Engineer: The target is small ribosomal subunit protein uS9 from Exiguobacterium sp.: MADVRYYGTGRRKHSVARVHLVAGDGKVVVNGRDISEYFGHETLIMMAKSPLVLTETEGKYDVIVNVNGGGYTGQAGAIRHGVSRALLQADPEFRPSLKEKGFLTRDARMKERKKYGLKAARRAPQFSKR

The starting antibody Fv, numbered sequentially along each chain, is: VH: EVQLVQSGAEVKKPGESLKISCKGSGYDFTTYHIGWVRQMPGKGLEWMGMIHPGYGFIYYSEKFKVQVTISADKSISTAYLQWSSLKASDTAMYYCARSPPGRSLKFDYWGQGTLVTVSS VL: DIVMTQTPLSLSVTPGQPASISCRSSQSLLRSSGRTYLHWYLQKPGQSPQLLIYEVSNRASGVPDRFSGSGSGTDFTLKISRVEAEDVGVYYCMQRVLGTATFGQGTKVEIK

Analyst: Every binding outcome here is a prediction from a computed structure, and neither is measured.

Engineer: The first candidate is heavy Y59F + light R96H. Heavy Y59 hydrogen-bonds to the target's L54 backbone and rests against target E56, which forms a salt bridge with light R96. What's the effect on binding?

Analyst: Negative, as predicted. No reliable pose emerges. Losing both the hydroxyl and the charge pairing may be responsible, but their effects can't be separated. The start remains our reference.

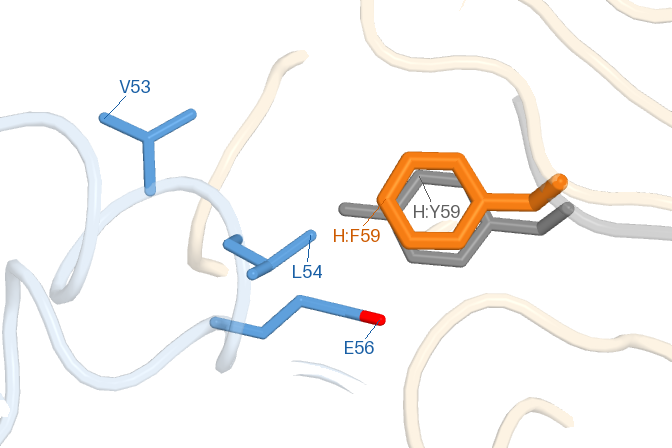
Heavy Y59F is shown near target V53, L54 and E56, with the old side chain gray, the new one orange and target residues blue. Only one of the repeated predictions is pictured each time, with dashes for its possible hydrogen bonds; the text counts only contacts that most of the models share.

Engineer: Heavy Y55 lies against target M46, S50 and V53. Is heavy Y55Q + light R96N, which also replaces the arginine at target E56, a better binder than the reference?

Analyst: No, it's predicted to be poorer, and its placement is uncertain. Glutamine lacks the ring that covers those helical residues, and asparagine is short and uncharged, so either could hurt.

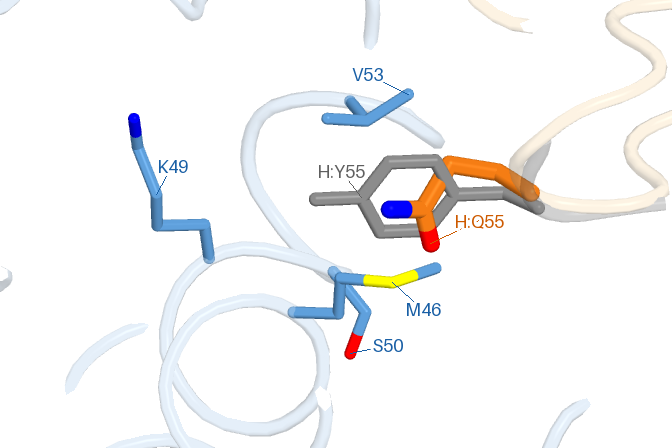
Heavy Y55Q is laid onto the reference pose beside target M46, K49, S50 and V53.

Engineer: Light G99 hydrogen-bonds through its backbone to target E56, the partner of light R96. What's the likely effect of light R96M + light G99K?

Analyst: Likely a loss in binding, with no dependable pose. Methionine can't form the salt bridge, and lysine may crowd the loop. Each candidate so far removes light R96, which suggests it matters, though none isolates it.

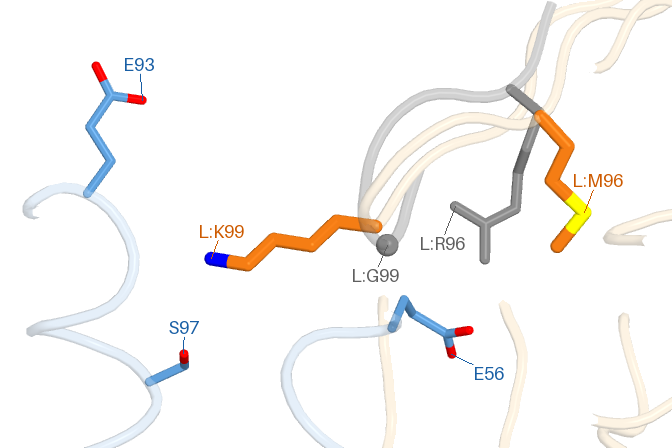
Light R96M + light G99K is shown with target E56, E93 and S97.

Engineer: Heavy Y55W enlarges the ring that meets target M46, S50 and V53. Its effect?

Analyst: Negative, in the prediction. The new contacts are uncertain, but being aromatic seems insufficient here. Tyrosine's size and shape may fit the helix better.

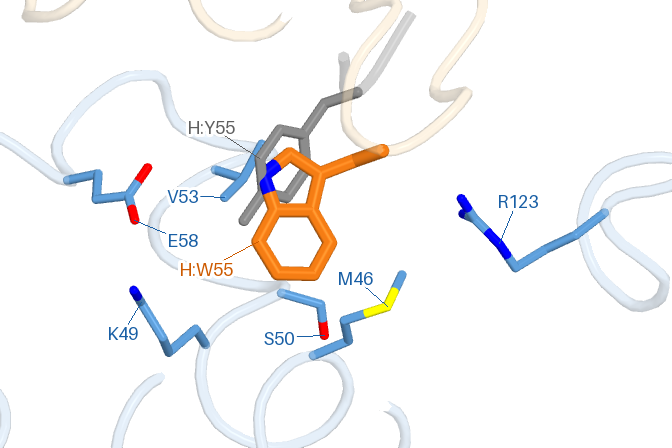
Heavy Y55W is shown with target M46, K49, S50 and V53.

Engineer: Light S33, in CDR-L1, has no stable contact with the target. Does light S33D bind better than the reference?

Analyst: Yes, it's predicted to bind far better. The aspartate lies against target K60 and forms a salt bridge with it. The pose shifts, and heavy L105 takes over from heavy Y59 in packing against target E56. The gain may reflect the new seating as well as the charge pair. This becomes the reference.

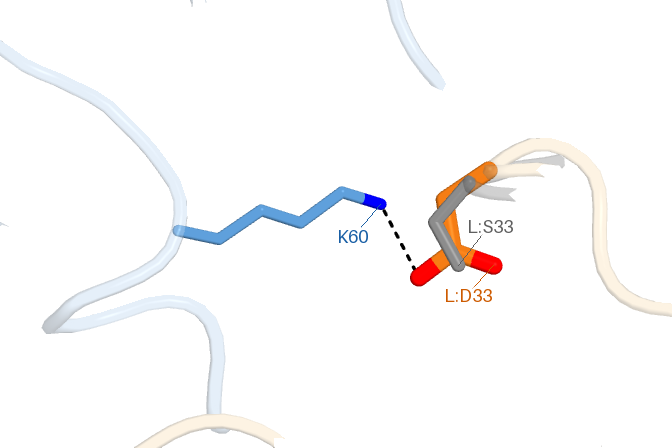
Light S33D is shown beside target K60, with the old binder laid onto the new pose.

Engineer: Heavy F57, in CDR-H2, nestles among target S50, V53, L54, K101 and F103. What's the likely effect of heavy F57V?

Analyst: Likely a large loss in binding. There's no trustworthy pose, but valine is probably too short to fill this mostly nonpolar patch.

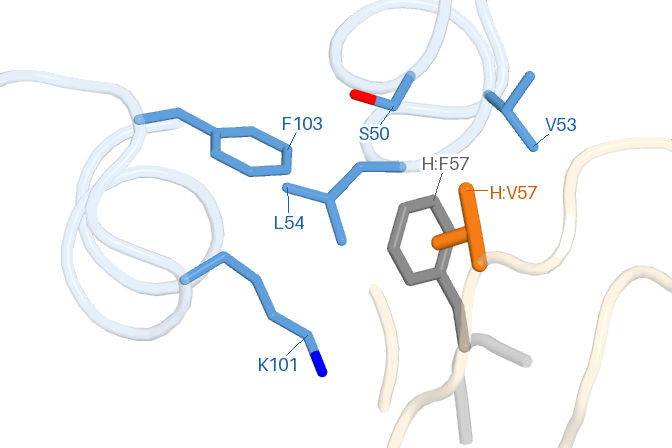
Heavy F57V is shown among target S50, V53, L54, K101 and F103.

Engineer: Heavy R103 leans on target K60, while light V97 makes no lasting contact. What does heavy R103A + light V97W do to binding?

Analyst: The predicted effect is positive. Alanine still touches target K60, and tryptophan hydrogen-bonds to target E93 and packs against F94. The pose shifts, bringing light S32 against target D91. Removing a positive charge beside lysine could help, as could the added aromatic surface, so neither gets sole credit. Both carry forward.

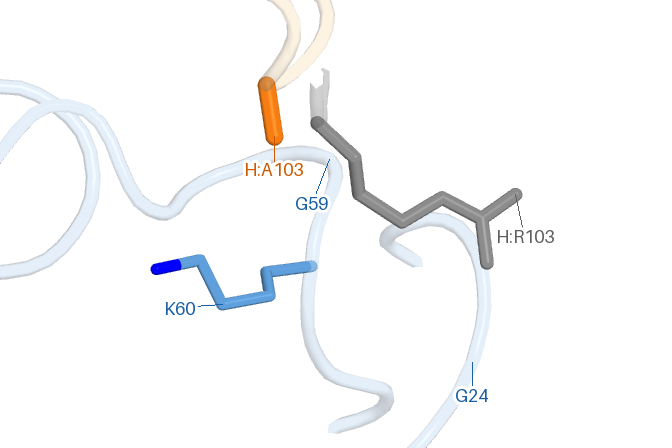
Heavy R103A is shown with target G24, G59 and K60.

Engineer: Heavy F57 still contacts target S50, V53, L54, K101 and F103. On this reference, does heavy F57V make a better binder?

Analyst: No, a far poorer one is predicted. Valine reaches only target L54, and a new contact between heavy Y55 and target K49 doesn't compensate. The phenyl ring seems necessary to span the patch in both backgrounds.

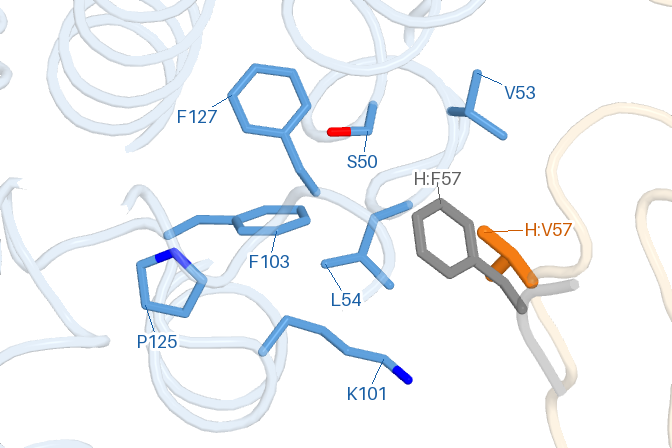
Heavy F57V is shown with target residues including V53, L54, K101 and F103.

Engineer: Heavy M50, in CDR-H2, only grazes target E56. What's likely with heavy M50K?

Analyst: Likely a loss in binding. Lysine forms a salt bridge with target E56, and in the shifted pose light R31 forms one with target D91. However, heavy L105 leaves target E56, and light W97 comes off target F94. The added charge pairs apparently don't repay the lost packing, so methionine stays.

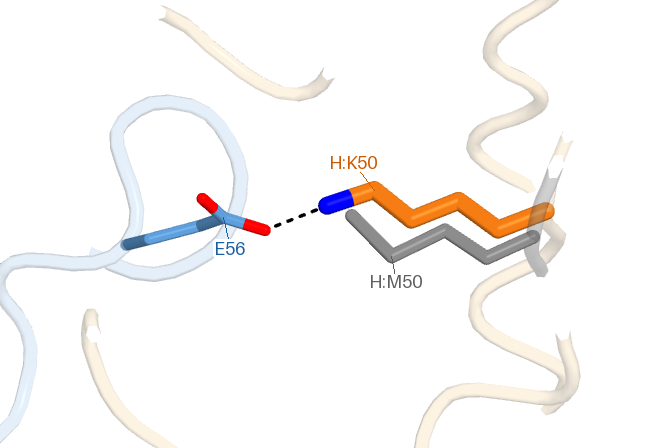
Heavy M50K is shown beside target E56.

Engineer: Light D33G removes the side chain that packs and pairs with target K60. Its effect?

Analyst: Neutral, by prediction. Glycine hardly reaches target K60, but light S32 gains hydrogen bonds to it. Heavy F57 loses its packing with target S50, and heavy Y59 with target L54. The neighboring serine may compensate, helped by glycine's flexibility, so the salt bridge looks replaceable. The reference keeps aspartate.

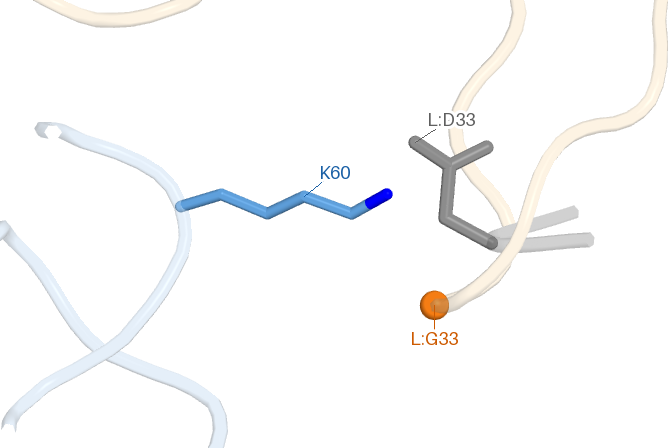
Light D33G is shown beside target K60.

Engineer: Heavy Y59 now rests on target L54 and hydrogen-bonds to its backbone. Is the heavy Y59V version a better binder?

Analyst: No, they're predicted to be on par. Valine makes no persistent contact, so the tyrosine's interactions seem dispensable in this background. The reference is unchanged.

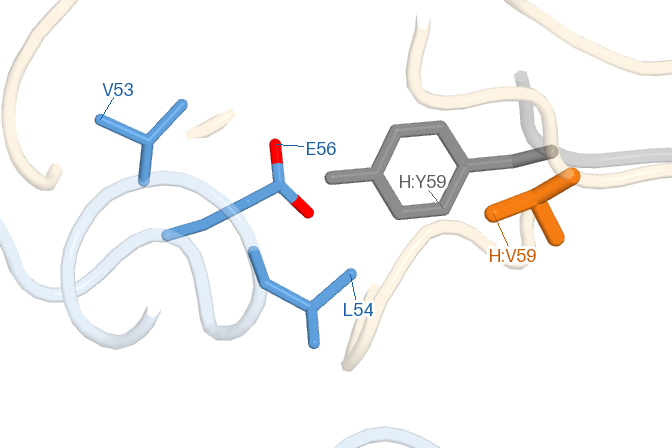
Heavy Y59V is shown with target V53, L54 and E56.

Engineer: Heavy G56, in CDR-H2, has no regular partner on the target. What's the likely effect of heavy G56K?

Analyst: Likely no real change. Lysine finds no partner either and presumably faces solvent. It isn't carried forward.

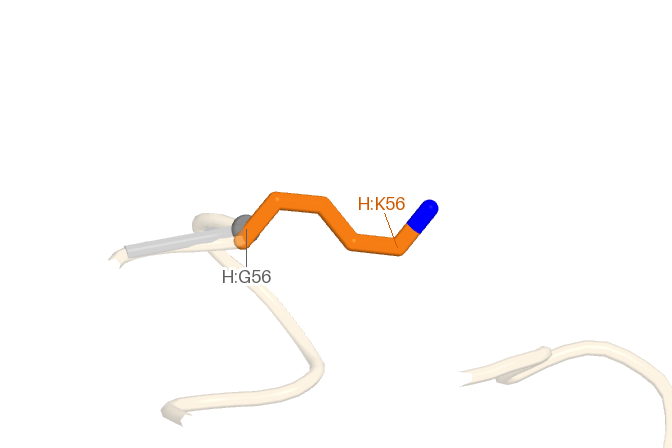
Heavy G56K is shown with no target residue near enough to draw.

Engineer: Heavy H33, in CDR-H1, just brushes target V53 and E56. What's the effect of heavy H33R?

Analyst: Positive, the prediction says. Arginine hydrogen-bonds to the target's V53 backbone, lies along E56, and forms salt bridges with E56 and E58. Heavy A103 also gains contact with target G59, and light Y37 hydrogen-bonds to target K60. Arginine's reach and broad charged tip probably suit this acidic loop. This becomes the reference.

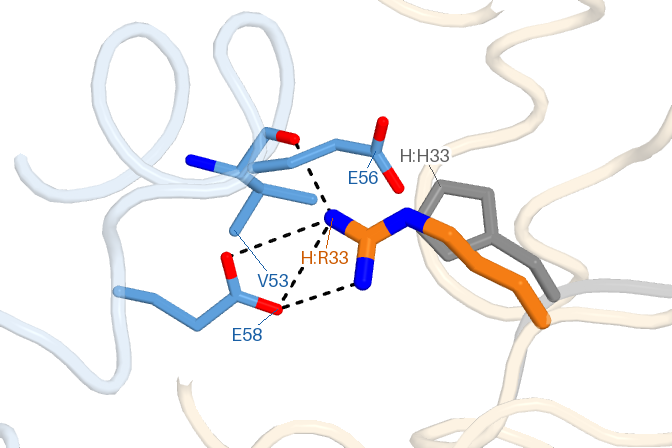
Heavy H33R is shown with target V53, E56 and E58.

Engineer: That arginine engages target V53, E56 and E58, while heavy Y59 hydrogen-bonds to the backbone of target V53 and L54. Does heavy R33Q + heavy Y59D bind better?

Analyst: No, it's predicted to be far poorer. Glutamine manages only a hydrogen bond to target E56, and aspartate has no stable contact. The pose shifts, separating heavy F57 from target S50, heavy A103 from target G59 and light Y37 from target K60. Losing the salt bridges and adding negative charge near an acidic loop could both contribute.

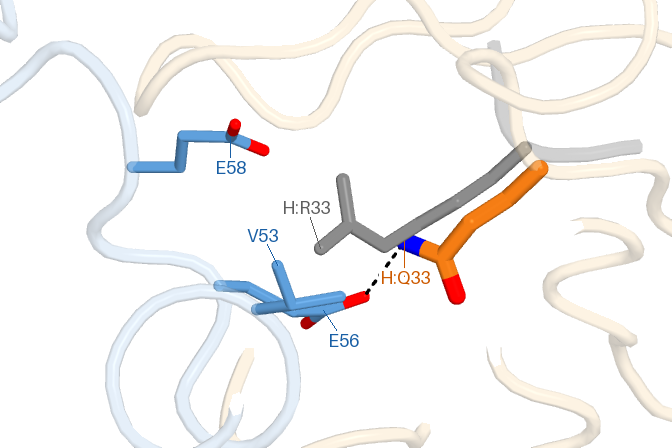
Heavy R33Q is shown with target V53, E56 and E58.

Engineer: Light L98, in CDR-L3, sits against target E93 and F94. What's the likely effect of light L98I?

Analyst: Likely no real change. Isoleucine covers the same residues, though heavy Y59 loses its hydrogen bond to the target's V53 backbone. Either nonpolar shape seems to fit, and leucine stays.

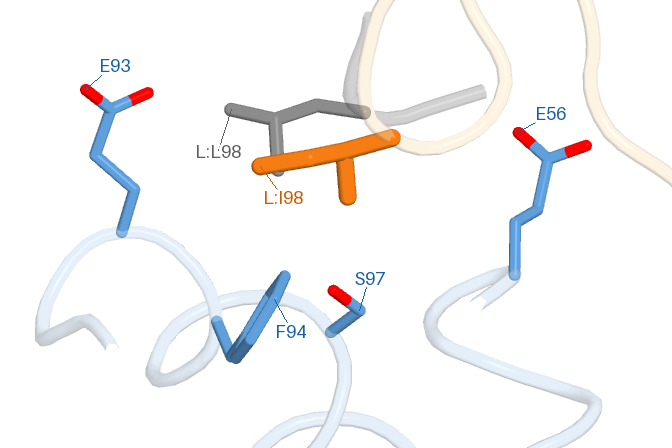
Light L98I is shown with target E56, E93, F94 and S97.

Engineer: Which candidate ranks best overall?

Analyst: The one carrying heavy H33R + heavy R103A + light S33D + light V97W, predicted to bind far better than the start: VH: EVQLVQSGAEVKKPGESLKISCKGSGYDFTTYRIGWVRQMPGKGLEWMGMIHPGYGFIYYSEKFKVQVTISADKSISTAYLQWSSLKASDTAMYYCARSPPGASLKFDYWGQGTLVTVSS VL: DIVMTQTPLSLSVTPGQPASISCRSSQSLLRSDGRTYLHWYLQKPGQSPQLLIYEVSNRASGVPDRFSGSGSGTDFTLKISRVEAEDVGVYYCMQRWLGTATFGQGTKVEIK

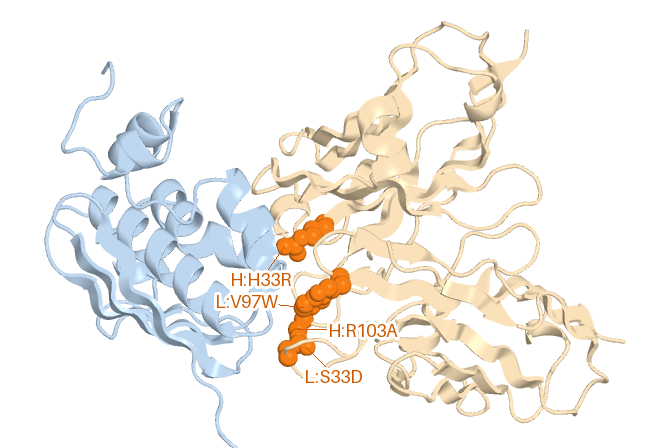
The whole final complex is shown with the target pale blue, the binder pale orange and side chains that differ from the start as orange spheres.

Engineer: What does this target want from a binder?

Analyst: The predictions favor well-fitted aromatics on the target's helical face: phenylalanine at heavy 57 across V53, L54 and F103, and tyrosine at heavy 55 over M46 and S50. At the target's acidic loop, they favor arginine at heavy 33 for E56 and E58, and probably at light 96 for E56. Near target K60, aspartate or glycine serves at light 33. Alanine at heavy 103 and tryptophan at light 97 are favored as a pair, with leucine or isoleucine at light 98 joining the tryptophan on target E93 and F94.

They argue against shrinking heavy F57, enlarging heavy Y55, or trading heavy R33 for glutamine while making heavy 59 acidic. They also disfavor lysine at heavy 50, where a new salt bridge comes with lost packing.